Client: The target is a CAP domain-containing protein from Aquabacterium, possibly just one domain of it: MTQHRTSPLVVRSPVRRVVRRVVRRLGALLLAAALAPAVQAGADAAYADRVFAAINGYRQSQGLEPLRVSAALTALAAEHSAAMAGQHRPSHDGFAGRVERTSSSLCVENVAHNFQVPETVINGWRRVSTHHRNLLEPRVAFAGVAMNDRYVTFFACDLGE

My starting design is a 76-residue minibinder: MKKKKYKNFEYEFEPYFYPGPGSPPPFPAGFRVIARAPPSELTEEERKEREELLKEFKKAEDEMYEKYKELKKEEE

Backbone model:
């Protein structure tokens, strides 16, 4: 009776494999859960950047200067998008106060809700004359765009402060 | 479309309602402010007029939102 293959069947314990898979999946789930707010904030910013780019693409196609991003106007837009999300409705509530918190003499604002594709937001705004004019306002030079829970705010002013 | 023009500021508000089939339509709204003077330079009368105008716009916005909600219910 000669030695059978010297490589015995390695019967790995199914419990050890299950534990390693469960630990890896639980570790990934815990890491994903700990990162979820930051990942959502990044997705919201990416959405807003695409809306901003679509606005500037449209402005340039109409012979206008592109708007410049302003951190101050972006913060005001984000505040308002969060307020709309918290109230579960679009609104211009607090617009006069937002203007007063700038150094600007002219501001425009558009809001939107529930556009799945960011670039299509401007299609909705282009259908309504005042919203359309806001996209093409030649006297504004700075803007902020923010999204929260599908609520979008575009806030643009003649100054970025 | 509602448009108000005062000595030191201008507001435009156009409530939008697009009745259509399917998913609820987006609720697009916009304001314009054209101010010839900073808000700190408004007279007391101009501040009162602005407050009344903003109340009027808020009311119109709320009424349009209620109509939007009713249409959304009928489409579901």
């Amino acid at each position: 009776m000669t030695q059978h293959r010297t490589s015995p069947l390695v019967v790995r314990s199914p419990v050890r494999r299950v534990v390693r898979r469960v630990v890896r999946r639980l570790g990934a789930l815990l890491l994903a859960a700990a990162l979820a707010p930051a990942v959502q904030a990044g997705a919201d910013a990416a959405y807003a950047d695409r809306v901003f780019a679509a606005i500037n693409g449209y402005r340039q196609s109409q012979g206008l200067e592109p708007l410049r991003v302003s951190a101050a106007l972006t913060a005001l837009a984000a505040e308002h998008s969060a307020a709309m999300a918290g109230q579960h409705r679009p609104s211009h509530d607090g617009f006069a106060g937002r203007v007063e918190r700038t150094s600007s003499s002219l501001c425009v604002e558009n809001v939107a809700h529930n556009f799945q594709v960011p670039e299509t937001v401007i299609n909705g705004w282009r259908r309504v004359s005042t919203h359309h004019r806001n996209l093409l306002e030649p006297r504004v030079a700075f803007a902020g765009v923010a999204m929260n829970d599908r609520y979008v705010t575009f806030f643009a002013c003649d100054l970025g402060e | 479309m509602k448009k108000k023009k005062y000595k030191n500021f201008e507001y435009e508000f156009e409530p939008y309602f697009y009745p259509g089939p399917g998913s609820p339509p987006p609720f697009p709204a916009g304001f314009r402010v054209i101010a010839r003077a900073p808000p700190s330079e408004l007279t007391e009368e101009e501040r009162k007029e602005r407050e009344e105008l903003l109340k009027e716009f808020k009311k119109a916005e709320d009424e349009m939102y209620e109509k939007y909600k009713e249409l959304k219910k009928e489409e579901e």

Where does it sit?

Consultant: Its third strand lies along the target's strand from L106 to H113, its second strand meets the helix around T130, and its own helix covers the H88 to D93 loop. Residues numbered 88 and up are the target's; lower numbers are the binder's. Every structure and outcome here is computed, with nothing measured. Each round edits the template, the best design so far.

Client: Up, down or flat: how do R32Y, P39N and K58G affect binding?

Consultant: Down, by prediction. The edits remove R32's salt bridge to E137, K58's to D93, and P39's contact with E100. The variant has no reliable placement, so the cause is unclear.

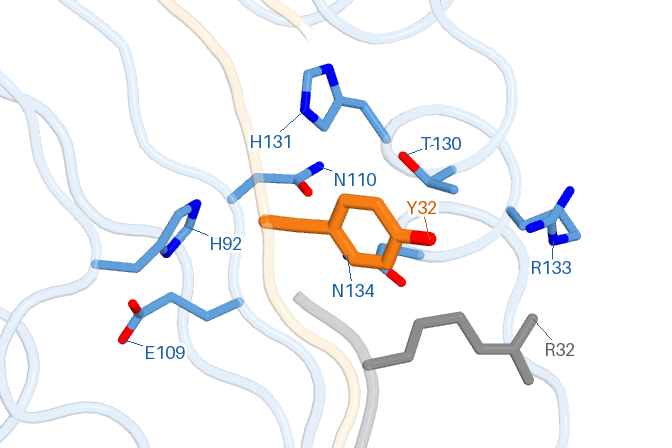
R32Y overlaid on the earlier pose near R133 and N134, with the old side chain gray, the new orange and target residues blue. Throughout, dashed lines are the polar contacts of just the one model drawn; the text counts only contacts that most of the models share.

Client: Your verdict on E12R, F31L and E61I: help, hindrance or neither?

Consultant: A predicted hindrance. Originally E12 pairs with R133, F31 leans on H92, and E61 hydrogen-bonds to H92's backbone. Arginine might repel R133, though the new pose is too uncertain to tell.

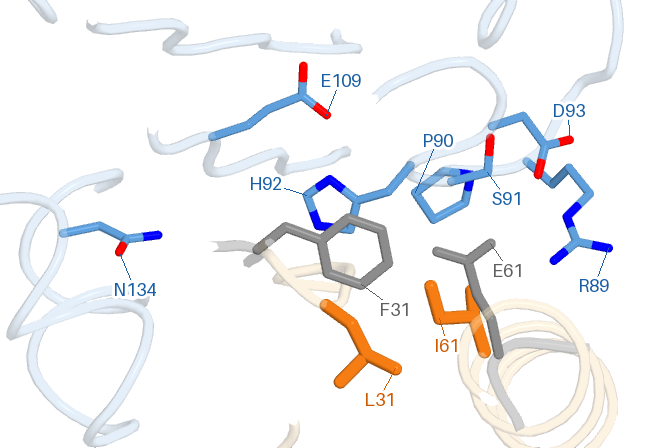
F31L and E61I overlaid on the earlier pose near S91, H92 and D93.

Client: Would you expect V33A with P39F to help engagement?

Consultant: Yes, it should help. A33 keeps the F95 contact and adds a backbone hydrogen bond to C107. In a loop, F39 reaches V99 and S105 as well as E100. A smaller residue may let the strands close up while the ring covers more surface. This becomes the template.

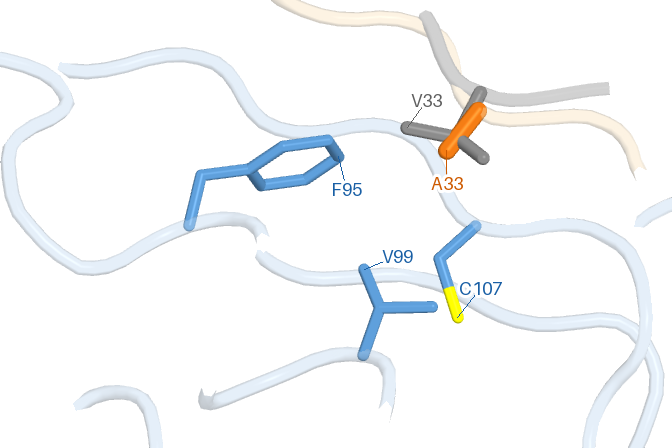
V33A with F95, V99 and C107.

Client: What happens to affinity with E14M and R50P?

Consultant: Predicted affinity falls sharply, and the pose is uncertain. Methionine cannot replace E14's hydrogen bonds to S129 and T130. Proline forfeits R50's salt bridge to E100 and may distort the binder's helix.

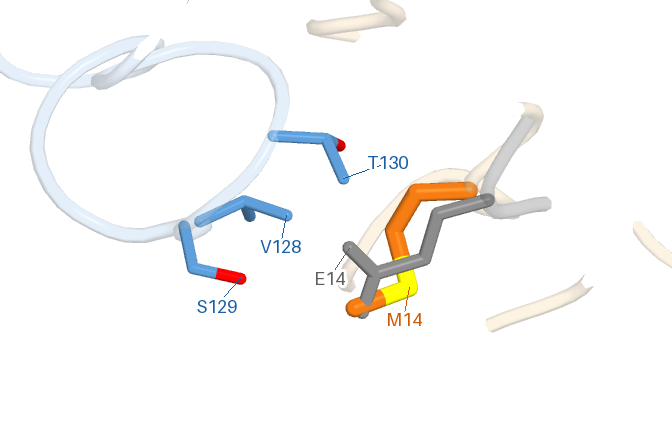
E14M with V128, S129 and T130.

Client: Up, down or flat for P24G, F31L and R47Y?

Consultant: Down, in the prediction. G24 gives up proline's contact with F115, and Y47 loses the salt bridge to E100. L31 still meets H92 and F95, but its backbone bond to N134 goes. Any of these could matter.

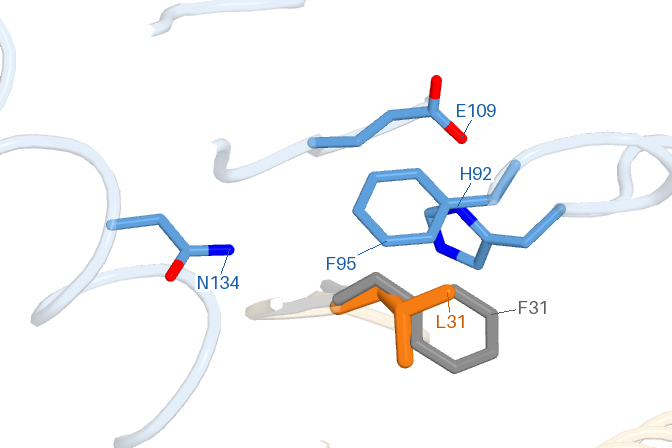
F31L with H92, F95, E109 and N134.

Client: How do you judge A29L, F31I and S40K?

Consultant: A predicted help, and the new template. L29 trades alanine's backbone bonds to H92 and H131 for one to V111, and spreads over P90, S91 and H92. I31, a branched residue suited to strands, preserves phenylalanine's contacts. K40 only grazes the target, where serine had no steady contact. Better filling at 29 is a plausible reason.

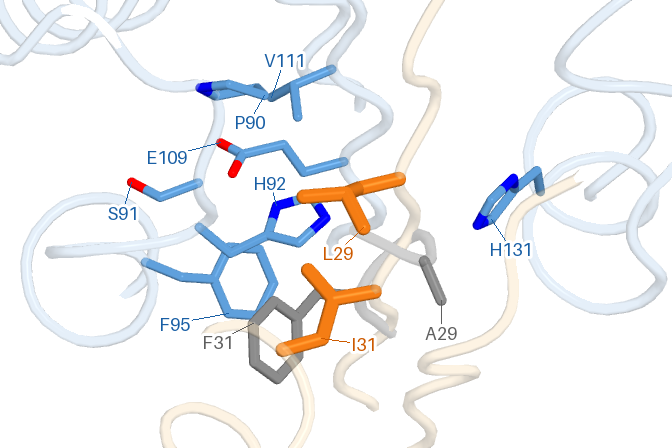
F31I and A29L with P90, H92, F95 and V111.

Client: Should Y16F with I31A improve engagement?

Consultant: No, it should hinder it. F16 rests more fully against V128 than tyrosine does, but A31 loses F95 and the backbone bonds to E109 and N134. Alanine is probably too small here.

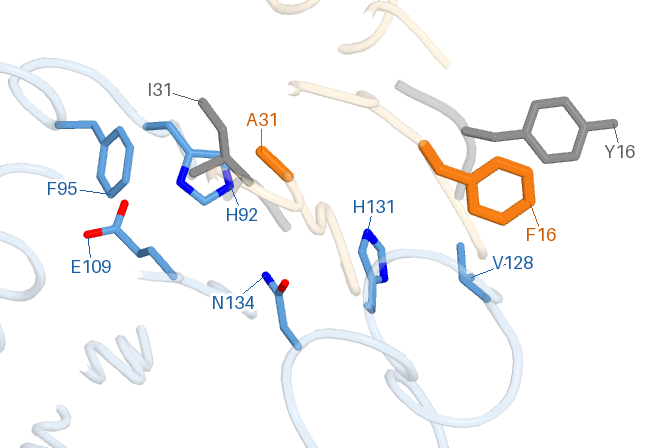
I31A and Y16F with H92, F95 and V128.

Client: Where does affinity go with A33S and I34V?

Consultant: It is predicted to fall. S33 keeps alanine's contacts with F95 and C107, and V34 still meets L106, while F39 slips off C107. The contacts explain little, though both edits reduce hydrophobic character.

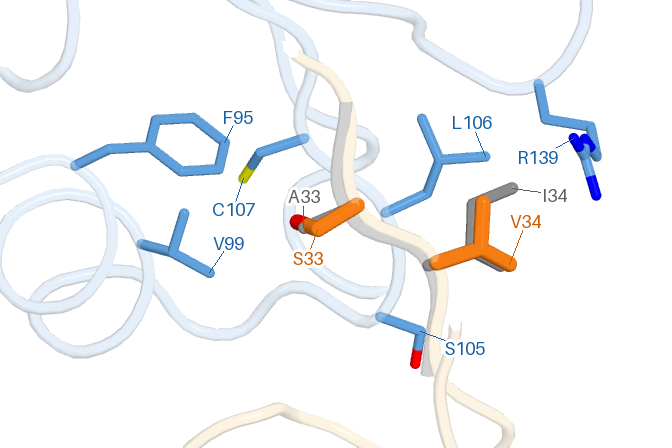
A33S and I34V with F95, L106 and C107.

Client: I34T and F39L: up, down or flat?

Consultant: Far down, as modelled. T34 still touches L106, but L39 retains only V99 and E100, losing phenylalanine's hold on S104 through C107. R47's salt bridge to E100 also goes. Leucine may be unable to span this patch.

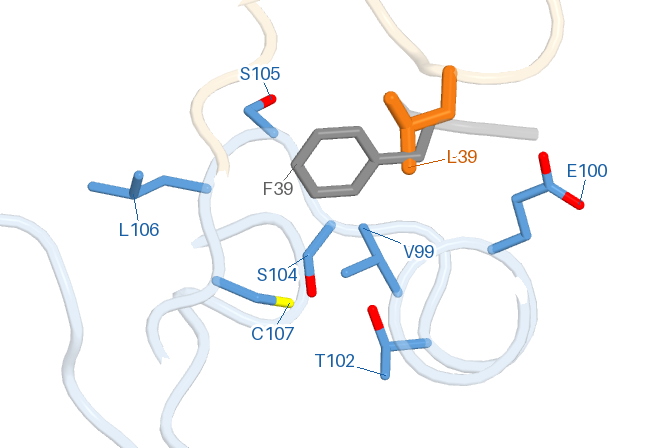
F39L with V99, E100 and S104 through C107.

Client: Are P28I and K72L a help, a hindrance or neither?

Consultant: A large predicted help, so both enter the template. Proline only skims the surface, whereas I28 nestles among A112, F115, G124, W125 and H131. Binder Y18 also gains F115 and G124. Neither residue at 72 has a steady target contact here, so filling that largely hydrophobic pocket is the likelier cause, though not isolated.

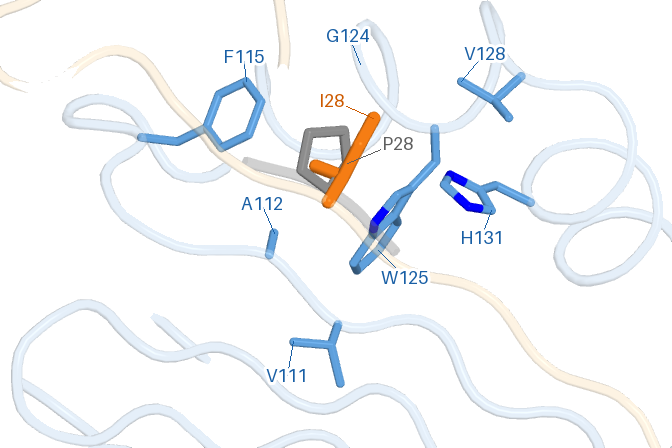
P28I with A112, F115, W125 and H131.

Client: Would you expect G30S and P38D to help?

Consultant: No, they should hinder engagement badly. S30 keeps glycine's backbone bonds to H92 and H131 but puts a side chain against T130 and H131, possibly crowding them. D38 loses proline's light touch around S104, and F39's backbone bond there disappears.

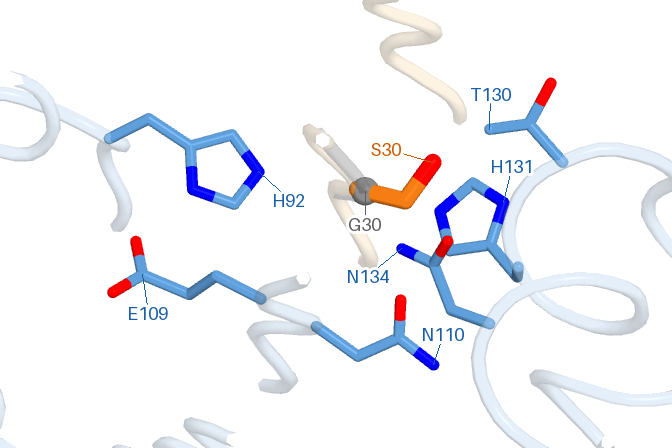
G30S with H92, T130 and H131.

Client: What do E14I, L42F and K58R do to affinity?

Consultant: Computed affinity falls. I14 still covers V128 and T130 but loses glutamate's hydrogen bonds to T130. F42 loses a faint contact with E100, and R58 preserves the D93 salt bridge. The missing polar bonds are my main suspect.

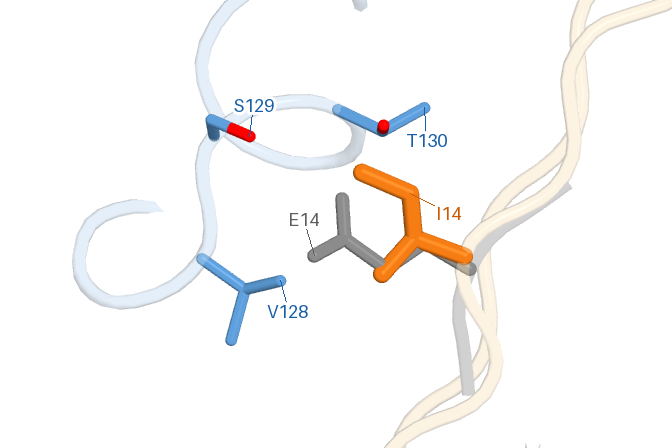
E14I near V128, S129 and T130, with the old binder overlaid on the new pose.

Client: Which way does binding move with F13W, E14G and D62L?

Consultant: Steeply down, by prediction. W13 leaves H92, G14 keeps only its backbone bond to H131, and L62 swaps a salt bridge with R89 for simple contact. Glycine may also loosen the second strand.

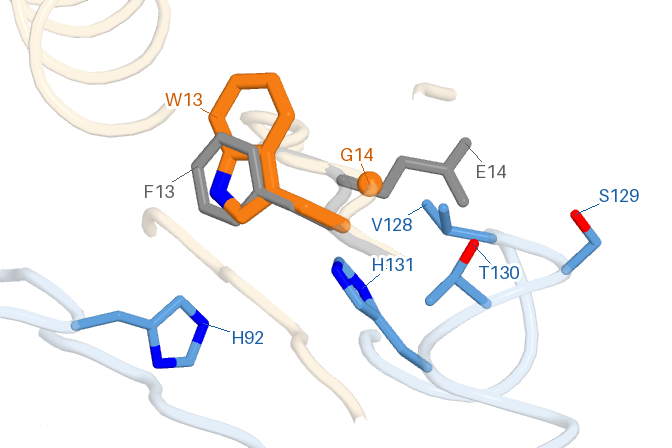
E14G and F13W with H92, V128 and T130.

Client: What is your verdict on P38S and K40Y?

Consultant: A major predicted hindrance. Both loop positions go from faint contacts around S103 to none that last, and F39 loses its backbone bond to S104. Proline may hold this loop in shape, but the direct contacts hardly explain such a drop.

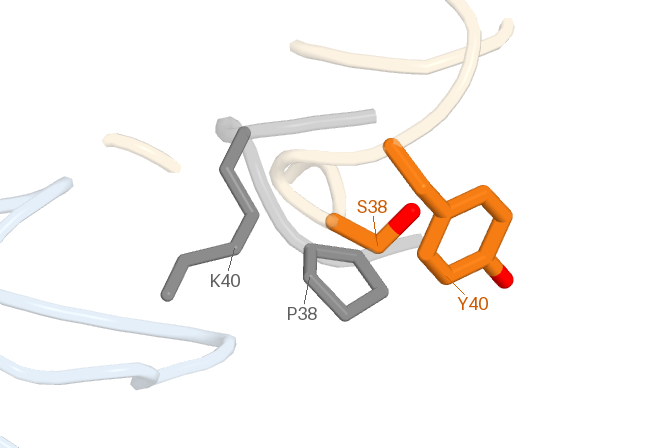
K40Y and P38S, with the old binder overlaid on the new pose and no target residue close enough to draw.

Client: Might E14H, G30Q and F39I aid engagement?

Consultant: No, they should greatly weaken it. H14 still bonds to T130 but loses V128. Q30 reaches G124 and W125 while losing the backbone bond to H92. I39 meets V99 and E100 but drops S104 and S105, much as leucine does.

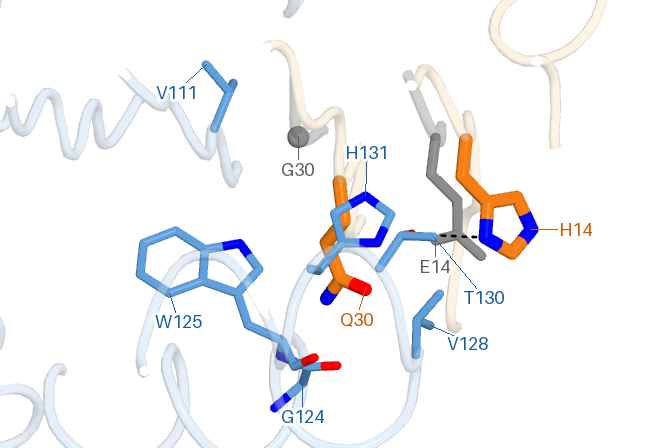
G30Q and E14H near W125, T130 and H131, with the old binder overlaid on the new pose.

Client: How does affinity respond to E12G and L29N?

Consultant: It is expected to fall sharply. G12 loses the R133 salt bridge and the hydrogen bond to T130. N29 keeps H92 and the backbone bond to V111, but no longer covers P90, S91 or V111, which probably suit a nonpolar side chain.

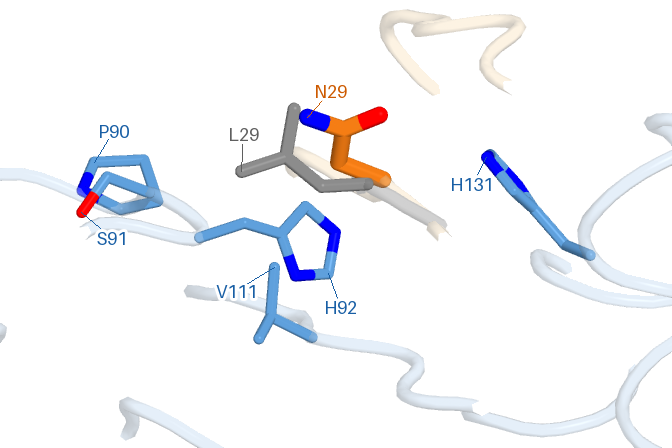
L29N with P90, S91, H92 and V111.

Client: Up, down or flat with P26S and L29F?

Consultant: Up, as predicted, giving a new template. S26 trades proline's N114 contact for a hydrogen bond to H113's backbone, while staying on F115. F29 keeps leucine's contacts and adds a backbone bond to H92. Either edit could be tightening the third strand's fit.

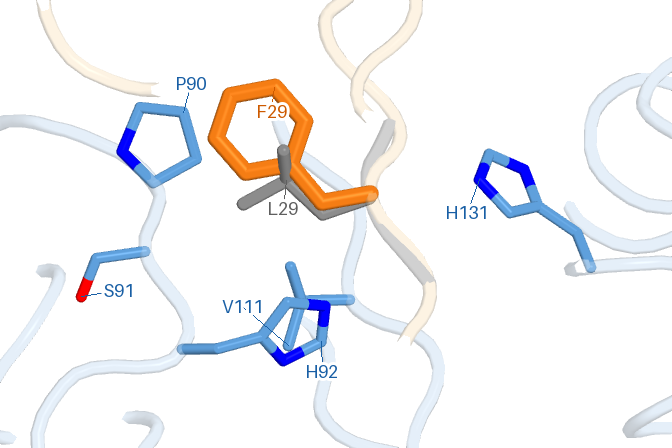
L29F with P90, S91, H92 and V111.

Client: Help, hindrance or neither for F9I and G30Q?

Consultant: A large predicted hindrance. Neither residue at 9 has a steady target contact. Q30 keeps glycine's backbone bonds but presses against T130, H131 and N134, while E12 and E14 each lose a bond to T130. Crowding seems likely, although F9I could affect the fold.

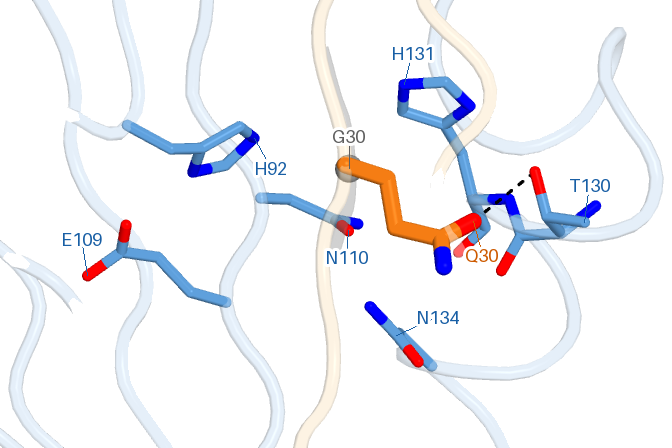
G30Q with T130, H131 and N134.

Client: Which design is best overall?

Consultant: The template carrying P26S, P28I, A29F, F31I, V33A, P39F, S40K and K72L. It is predicted to bind far better than the start, with a confidently modelled interface: MKKKKYKNFEYEFEPYFYPGPGSPPSFIFGIRAIARAPFKELTEEERKEREELLKEFKKAEDEMYEKYKELLKEEE

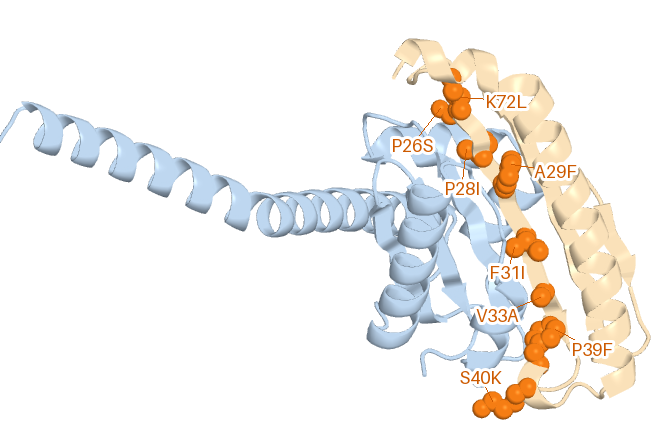
The final complex, target pale blue and binder pale orange, with side chains that differ from the start as orange spheres.

Client: So what does this target want?

Consultant: The predictions favor a third strand paired backbone to backbone with the target's S105 to H113. Along it, they favor serine at 26, isoleucine at 28 near W125, phenylalanine or leucine at 29 over P90, glycine at 30, isoleucine at 31 against H92 and F95, and alanine at 33. In the loop, they favor P38 and an aromatic ring at 39.

Around that core, they favor glutamates at 12 and 14 facing T130 and R133, arginines at 47 and 50 for E100, a positive residue at 58 for D93, and aspartate at 62 for R89.

They argue against adding a side chain at 30, small or polar replacements at 29 and 31, aliphatic residues at 39, and removing those charges. Since edits always come in groups, each preference remains an inference.